# An antibody Fv against a response regulatory domain

The starting design is an antibody Fv whose loops spread across one face of its target, a response regulatory domain-containing protein from an unclassified Bosea.

Target sequence: MSSLVVLVVEDDAMIRMDVVSMIEDAGIEVVEASNADEAILLLESRPEITVVFTDIEMPGSMNGLKLAFAVRDRWPPVTIIIASGRIRPQPDEMPTDVTFLRKPYSEASVMEAVRRAA

Starting design: VH: QVQLQQSGPGLVKPSQTLSLTCAISGDSVTSENVFWNWIRQSPSRGLEWLGRITYLGPFGNDYALSVKSRITINPDTSKNQFSLQLNSVTPEDTAVYYCARVHETSTSLIVIWGQGTLVTVSS VL: DIQMTQSPSSLSASVGDRVTITCRASQTIYSKLAWYQQKPGKAPKLLIYAASSLASGVPSRFSGSGSGTDFTLTISSLQPEDFATYYCQQDYTGSTFGQGTKVEIK

Folding the sequences together gives this model.
Amino acid sequence: MSSLVVLVVEDDAMIRMDVVSMIEDAGIEVVEASNADEAILLLESRPEITVVFTDIEMPGSMNGLKLAFAVRDRWPPVTIIIASGRIRPQPDEMPTDVTFLRKPYSEASVMEAVRRAA
Amino acid sequence: QVQLQQSGPGLVKPSQTLSLTCAISGDSVTSENVFWNWIRQSPSRGLEWLGRITYLGPFGNDYALSVKSRITINPDTSKNQFSLQLNSVTPEDTAVYYCARVHETSTSLIVIWGQGTLVTVSS
Amino acid sequence: DIQMTQSPSSLSASVGDRVTITCRASQTIYSKLAWYQQKPGKAPKLLIYAASSLASGVPSRFSGSGSGTDFTLTISSLQPEDFATYYCQQDYTGSTFGQGTKVEIK
């Protein structure tokens, strides 16, 4: 079983810190991004990333759904987790094999989603 | 300049479906970083958010738990509008209904409201 | 759903007074909190978003503070046009309004 490296993409610094802490406390390596452009650069430079955990509702040039489609297209082995508190696309309108988490998410639900990537 | 114009009946009988439409001028229902909301207000419950849709490539939605089993919000891209359907209404659904546009960027939030529509649910 | 509780439900104050209104969330909403002003017969008007950011065109006597569960709207020097009802709104998951605070000019 390969070790997990999780890229957390979240524009809110406090929410990002909480999610990162949940995952790191379980002994899993985390890489952080505050927007989709930064996330793409990290995915291009860090082939060890195995999971992308992204908020769907990010202001800027690319939202988390567009990021998820880009990840599925360019890095098909990478597992995608989408988190949202304000919107949900229909299941058939998301990339294949995406896990969806509704905010507020518990530590247990985050870790269950991450462990399914293993 | 963005404007929202509401339309729909002001009187609905119990057990029927409440239907309202919000027409958009000066913007598109498919605009990015925009949420199209329905909110209602009554003396007994105050302001109550009902739900919203947004364009993410496909449309996504989110509904308040209190009405989730009865509500639908649909875009109509050809008419540049969005609608509210609330099934199985009771007199407790009597309220002023507002549509609202919420535009969020990294540095701003702008909220534009429709004019409001009083809907009375009475036999 | 996240519950939003405002305090007080109403208050009376004189022109020039400093007015504070509080809002408490039943669980953390981080800084996903907005304040609205509503006058009779009108739709609400956004004052503050992201807990502390002043909306465009809003006078600087309005300010917001707080994060997590406890938030405050402050009017530093109350003006006659500030007679209104004020609402907080969380937008972290779904959306929830507080019950409102009516401010009456004495």

Numbering runs sequentially along each chain. Binder residues are marked VH or VL, and all others belong to the target.

Target Arg86 lies at the center of the interface, forming salt bridges with VH Glu104 and VL Asp91 and touching VH Phe35 and VH Arg52. To one side, CDR-H2 covers a largely nonpolar patch of target Ile56, Leu65 and Ile87. To the other, VL Tyr30 and VL Tyr92 lie against target Met14, Ile15 and Pro104. Further salt bridges join VH Glu32 to target Lys66, VH Asp62 to target Arg102, and VL Lys32 to target Asp12.

Every structure and every change in binding described here is a computed prediction, not a measurement.

## The loops around target Arg86

Trial 1. For the binder carrying VH p.Glu32Arg, VH p.Glu104Trp and VL p.Ser31Arg, the predicted association is strongly disfavored relative to the starting design. No reliable pose emerges, so any explanation rests on the old contacts. The two glutamates pair with target Lys66 and Arg86, and neither arginine nor tryptophan can supply their negative charge. VL Ser31 only grazes target Met14, so its replacement is harder to judge.

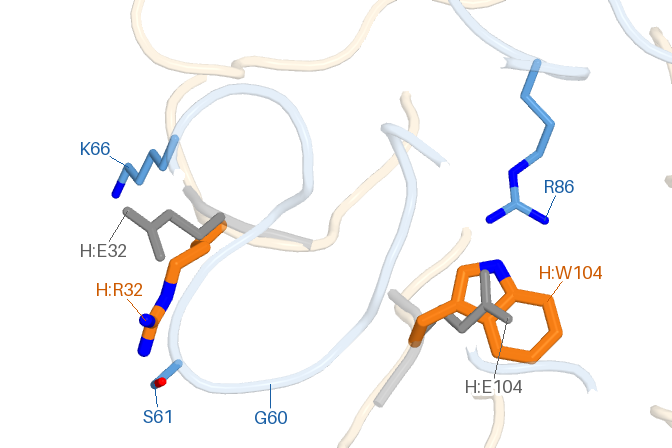
VH p.Glu104Trp and VH p.Glu32Arg are shown with target Lys66 and Arg86, with old side chains in gray, new ones in orange and target residues in blue. Each close-up shows one of several predicted models, with close polar atoms joined by dashes; a bond that most other predictions lack is treated as absent in the text.

Trial 2. The interaction between the target and the VL p.Tyr92Asp, VL p.Gly94Leu variant is predicted to suffer badly, and its placement is uncertain. In the running best, VL Tyr92 covers target Ile15, Lys103 and Pro104, while VL Gly94 makes a backbone hydrogen bond with target Gly85. Aspartate probably offers too little nonpolar surface, and leucine may crowd the close approach of the two backbones.

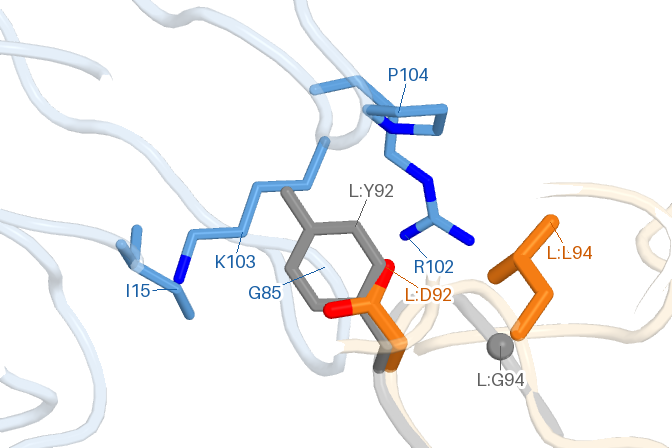
VL p.Tyr92Asp and VL p.Gly94Leu are laid onto the earlier design's pose near target Ile15, Gly85 and Pro104.

Trial 3. In simulations of the complex, the VH p.Arg52Gln, VH p.Ser106Tyr variant binds far less favorably than the running best. VH Arg52 rests against target Arg86 and hydrogen-bonds to its backbone, despite their like charges, while VH Ser106 just brushes target Pro59. Shortening the first or enlarging the second could spoil the fit, but without a dependable model the cause stays open.

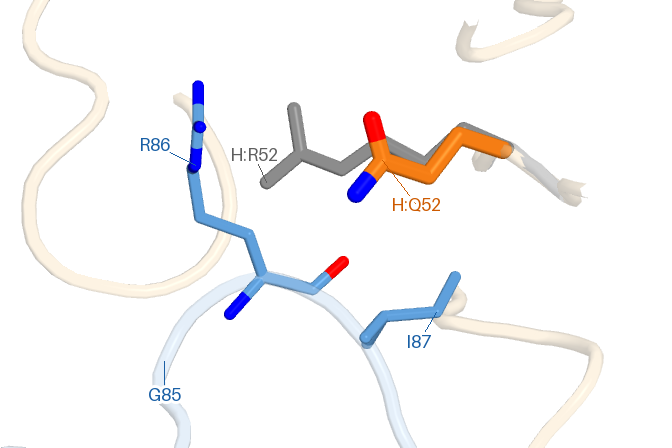
VH p.Arg52Gln is laid onto the earlier design's pose beside target Gly85, Arg86 and Ile87.

## CDR-H2 and the light-chain loops

Trial 4. Scoring VH p.Phe35Leu with VH p.Gly60Ala suggests better binding to the target. VH Gly60 scarcely reaches the target, whereas the alanine methyl group settles against target Ile87 and Pro89. VH Asp62 also gains contact with Ile87. Meanwhile VH Leu35 only skims target Arg86, and VH Arg52 loses its packing there. The added nonpolar contact plausibly outweighs these losses, although the swaps are not tested separately. Both enter the running best.

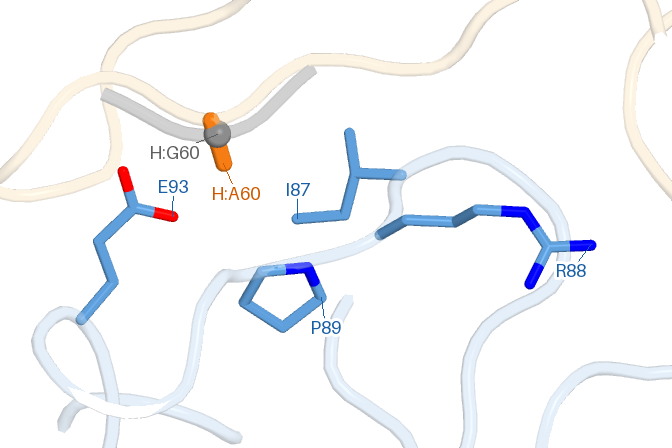
VH p.Gly60Ala is shown with target Ile87, Arg88, Pro89 and Glu93.

Trial 5. Predicted binding under VH p.Ala60Asn, VL p.Tyr30Leu and VL p.Tyr92Glu is severely impaired, and the variant cannot be placed with confidence. Asparagine brings a polar amide to the site beside target Ile87 and Pro89. Leucine cannot reproduce the hydrogen bond from VL Tyr30 to target Asp18, and glutamate replaces the ring over target Ile15 and Pro104 with a charge. Any of these could contribute.

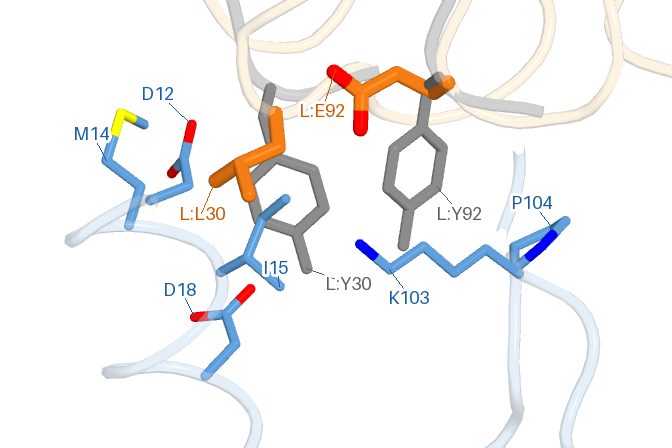
VL p.Tyr30Leu and VL p.Tyr92Glu are laid onto the earlier design's pose near target Met14, Ile15, Asp18 and Pro104.

Trial 6. For the binder carrying VL p.Thr93Leu and VL p.Gly94Tyr, the computed association is heavily disfavored relative to the running best. VL Leu93 touches target Gly85, Lys103 and Pro104 but gives up threonine's hydrogen bonds to target Arg102 and the Lys103 backbone. VL Tyr94 loses the backbone bond to Gly85 and gains only glancing contact. VH Arg52 also loses its backbone bond to target Arg86, and VH Leu56 and VH Asp62 leave target Ile87. Bulk in CDR-L3 may therefore disturb the seating of both chains.

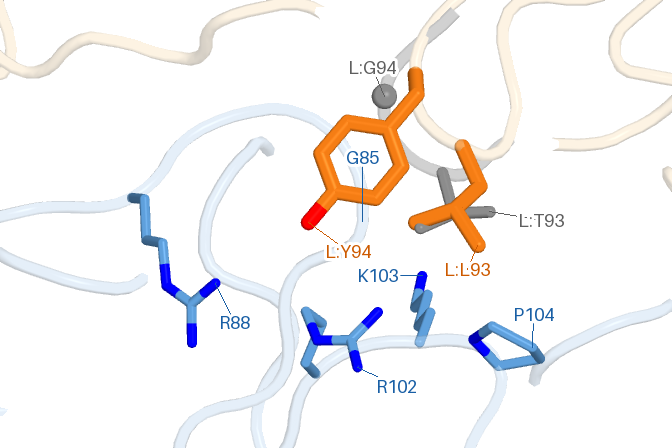
VL p.Thr93Leu and VL p.Gly94Tyr are shown with target Gly85, Arg102, Lys103 and Pro104.

Trial 7. The interaction between the target and the variant with VH p.Thr54Ala, VH p.Pro58Val and VL p.Thr93Val is predicted to benefit. VH Ala54 fits against target Ile87, which threonine by now hardly touches. VH Val58 keeps contact with target Glu93 but leaves Leu65, and VH Leu56 gains a backbone hydrogen bond to target Asn63. VH Arg52 trades its backbone bond to target Arg86 for contact with Ile87, while VH Asp62 loses contact with Ile87 and a salt bridge to target Arg88.

VL Val93, similar in shape to threonine, lies against target Lys103 and Pro104 without the former hydrogen bonds. Those bonds appear dispensable here, so their loss alone is unlikely to explain trial 6. All three swaps are carried forward.

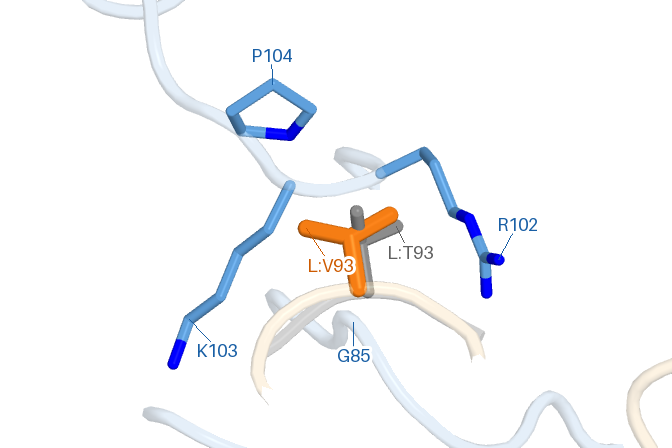
VL p.Thr93Val is shown with target Gly85, Arg102, Lys103 and Pro104.

## The heavy chain near target Leu65 and Lys66

Trial 8. In simulations, the variant with VH p.Glu32Tyr, VH p.Leu56Ile and VH p.Glu104Val binds much less favorably than the running best. VH Ile56 keeps most of leucine's contacts, including the backbone bond to target Asn63. VH Tyr32 meets target Lys66 through a hydrogen bond and packing instead of a salt bridge, and VH Val104 hardly reaches target Arg86. As in trial 1, the lost charge pairs are the likeliest cause.

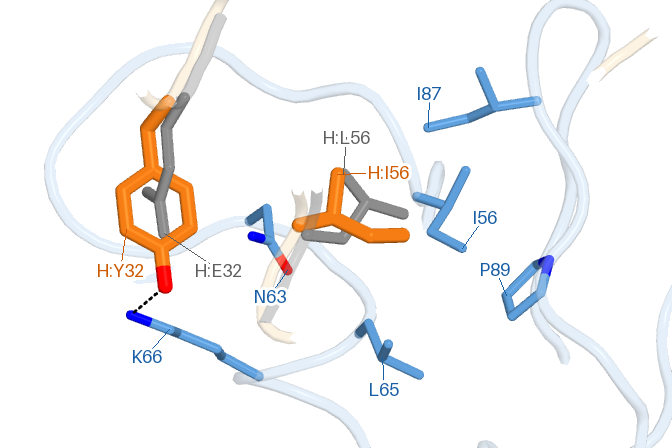
VH p.Leu56Ile and VH p.Glu32Tyr are shown with target Ile56, Asn63, Leu65, Lys66 and Ile87.

Trial 9. Scoring VH p.Glu32His with VH p.Leu56Lys suggests far poorer binding, with no trustworthy structure to inspect. Histidine cannot provide a negative partner for target Lys66. Lysine would bring a charge to where VH Leu56 nestles against target Ile56 and Ile87, and shielding a charge from water is generally costly.

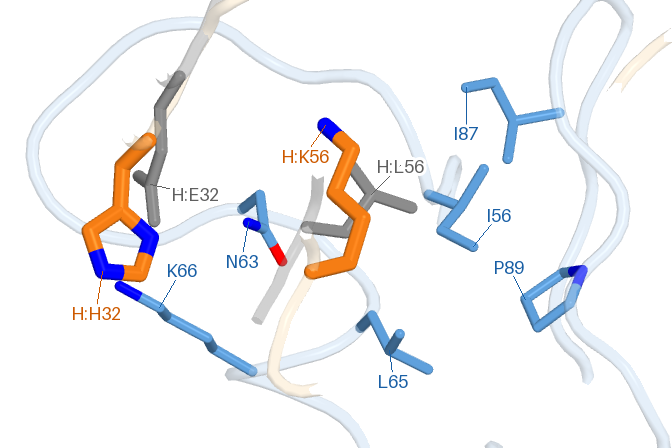
VH p.Leu56Lys and VH p.Glu32His are shown with target Ile56, Leu65, Lys66 and Ile87.

## The light-chain face and its heavy-chain neighbors

Trial 10. Binding under VH p.Leu56Asn, VL p.Tyr30Trp and VL p.Tyr92Met is expected to be greatly impaired. The pose is again unresolved. Asparagine is a polar substitute at a largely nonpolar site. Tryptophan and methionine retain hydrophobic surface, but may not match how the tyrosines fit around target Ile15 or reach target Asp18.

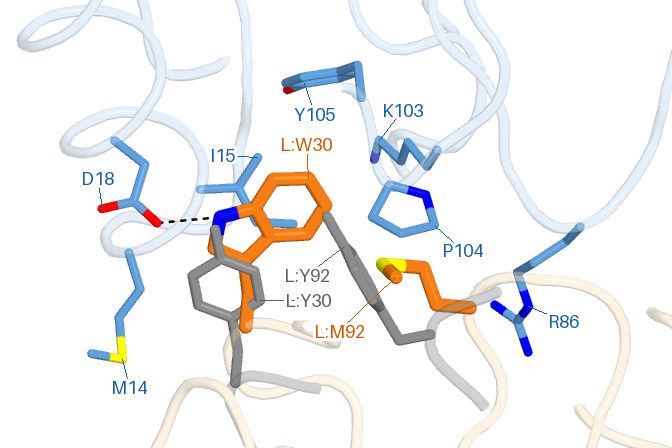
VL p.Tyr30Trp and VL p.Tyr92Met are shown with target Met14, Ile15, Asp18 and Pro104.

Trial 11. For the binder carrying VH p.Val58Lys, VL p.Tyr30His and VL p.Tyr92Asp, the modelled association is strongly disfavored relative to the running best. Lysine might in principle pair with target Glu93, but no convincing complex forms in which to check. Both tyrosines give way to smaller, more polar residues, probably leaving target Met14, Ile15 and Pro104 less well covered.

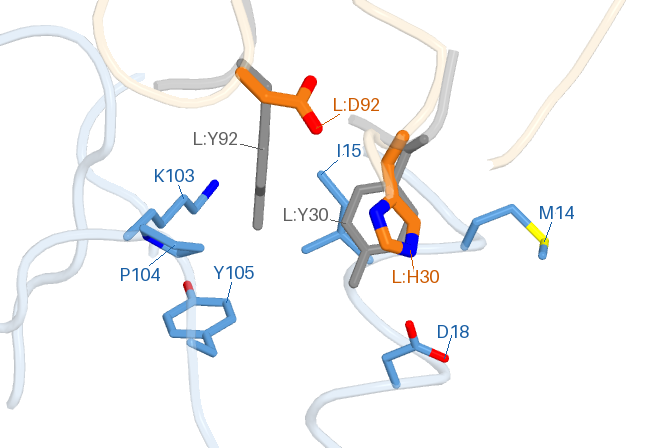
VL p.Tyr92Asp and VL p.Tyr30His are laid onto the earlier design's pose near target Met14, Ile15, Asp18 and Pro104.

Trial 12. The interaction between the target and the VH p.Arg52Gln, VL p.Tyr30Met variant is predicted to suffer greatly. The glutamine looks harmless: it keeps contact with target Ile87, removes a like-charge pairing and bonds to the target Arg86 backbone. VL Met30 still touches target Met14, Ile15 and Asp18, and VL Ser67 gains contact with Met14. However, the hydrogen bond to Asp18 disappears and VL Tyr92 slips off target Pro104. This suggests a role for the tyrosine hydroxyl, though the glutamine may share the cost.

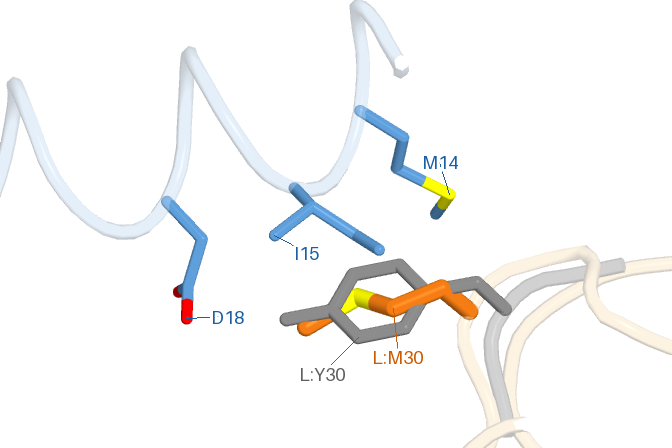
VL p.Tyr30Met is shown with target Met14, Ile15 and Asp18.

Trial 13. In simulations, the VH p.Arg52Val, VL p.Tyr92Asp variant binds far less favorably than the running best. Both shorter side chains make only fleeting contact, valine with target Ile87 and aspartate with target Ile15, Gly85 and Lys103. VH Ala54 leaves Ile87, and the salt bridges from VH Glu104 to target Arg86 and from VL Lys32 to target Asp12 vanish. The original large residues may help hold neighboring contacts in place.

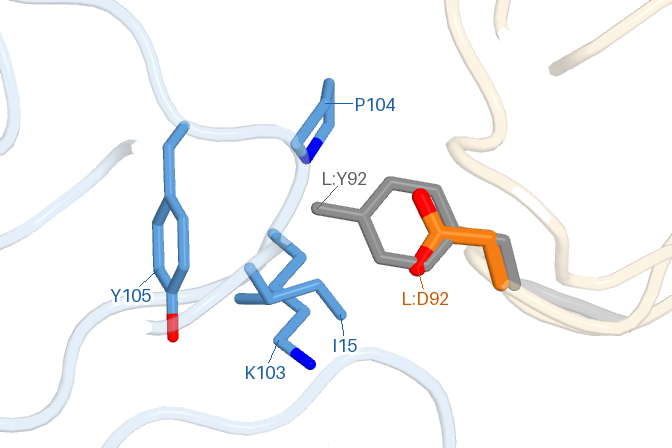
VL p.Tyr92Asp is shown with target Ile15, Lys103, Pro104 and Tyr105.

Trial 14. Scoring VL p.Gln27Arg with VL p.Val93His suggests poorer binding. Yet VL Arg27 sits more closely against target Pro104, VL His93 adds hydrogen bonds to target Arg102 and the Lys103 backbone, and VH Leu35 gains contact with target Arg86. The contacts do not explain the result, although extra positive charge near Arg102 and Lys103 might be unfavorable.

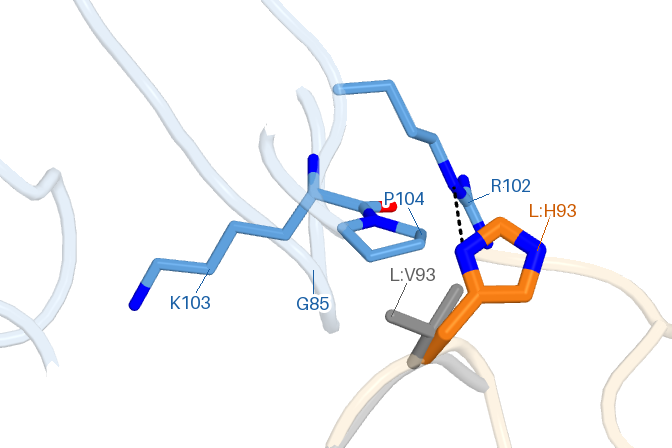
VL p.Val93His is shown with target Gly85, Arg102, Lys103 and Pro104.

## The heavy chain along target Arg86 to Glu93

Trial 15. Predicted binding under VH p.Asn61Tyr and VH p.Leu109Glu is improved. VH Tyr61 keeps the backbone hydrogen bond to target Arg88, which needs no particular side chain, and VH position 109 makes no lasting contact before or after. Contact with target Ile87 passes from VH Arg52 to VH Asp62, and VH Glu104 comes near the like-charged target Glu57. These shifts do not clearly account for the gain. Both swaps join the running best.

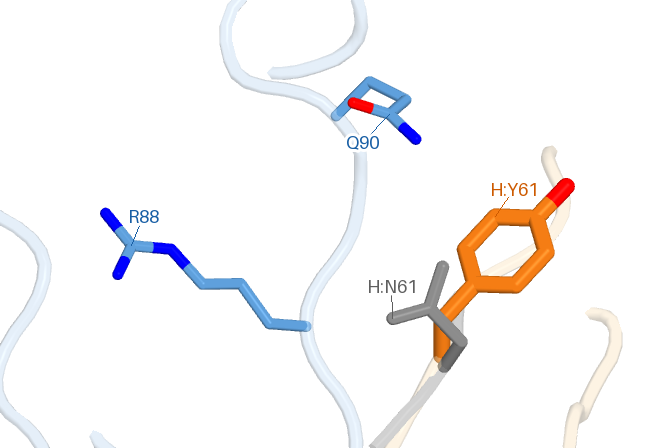
VH p.Asn61Tyr is shown with target Arg88 and Gln90.

Trial 16. For the binder carrying VH p.Arg52Lys and VH p.Val58Phe, the predicted association is heavily disfavored relative to the running best. Lysine keeps the charge but holds no stable contact, whereas arginine lies against target Arg86. VH Phe58 adds contact with target Leu65 and Pro89, and VL Ser67 meets target Met14. However, VH Ala54 leaves target Ile87, and VH Leu56 loses both its contact and its backbone bond with target Asn63. Either swap may have displaced CDR-H2.

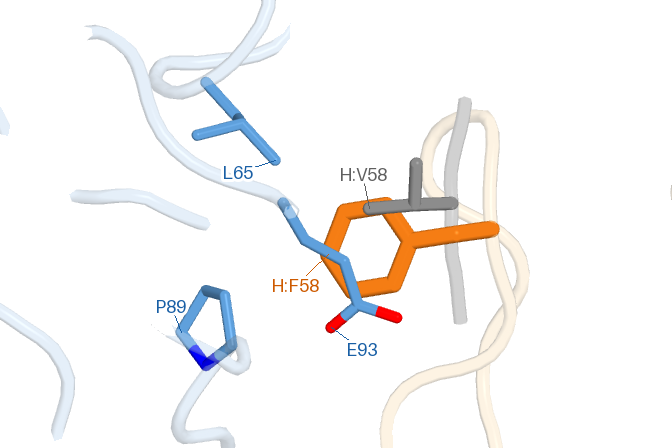
VH p.Val58Phe is shown with target Leu65, Pro89 and Glu93.

## The interface as a whole

The best design overall comes from trial 15. It carries VH p.Phe35Leu, p.Thr54Ala, p.Pro58Val, p.Gly60Ala, p.Asn61Tyr and p.Leu109Glu, together with VL p.Thr93Val. Its interface is modelled with confidence, and its predicted binding is far better than that of the starting design.

Final design: VH: QVQLQQSGPGLVKPSQTLSLTCAISGDSVTSENVLWNWIRQSPSRGLEWLGRIAYLGVFAYDYALSVKSRITINPDTSKNQFSLQLNSVTPEDTAVYYCARVHETSTSEIVIWGQGTLVTVSS VL: DIQMTQSPSSLSASVGDRVTITCRASQTIYSKLAWYQQKPGKAPKLLIYAASSLASGVPSRFSGSGSGTDFTLTISSLQPEDFATYYCQQDYVGSTFGQGTKVEIK

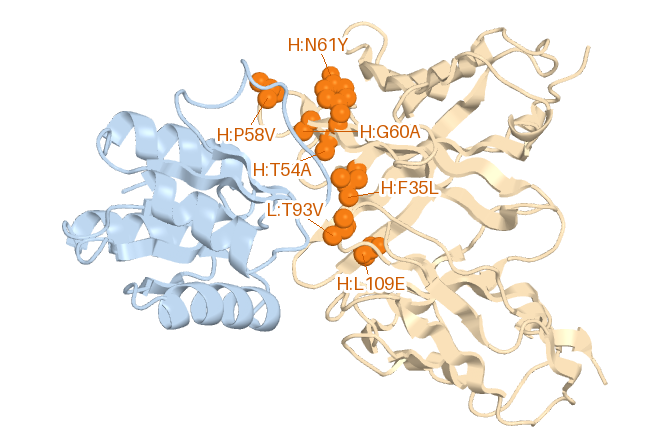
The final complex is shown with the target in pale blue, the binder in pale orange and side chains that differ from the start as orange spheres.

Every trial combines swaps, so preferences at single positions remain inferences. The predictions favor acidic partners for the target's basic residues: VH Glu104 and VL Asp91 at Arg86, VH Glu32 at Lys66, and VH Asp62 at Arg102, with VL Lys32 answering target Asp12. Of these, only VH Glu32 and VH Glu104 are varied, and each variant replacing them fares much worse. The same holds for VH Arg52, despite its like charge beside target Arg86.

Around target Ile56, Leu65, Ile87 and Pro89, the predictions favor small or medium nonpolar side chains, as in VH Ala54, Leu56, Val58 and Ala60, with the VH position 61 backbone bonded to target Arg88. On the light chain they favor tyrosines at VL positions 30 and 92 to cover target Met14, Ile15 and Pro104 and to bond with Asp18. They also favor a compact VL Val93, and VL Gly94 against the target Gly85 backbone.

The changes to avoid, on these predictions, are removing the salt bridges, replacing either light-chain tyrosine or VH Arg52, putting polar or charged groups on the nonpolar patch, and adding bulk at VL positions 93 and 94.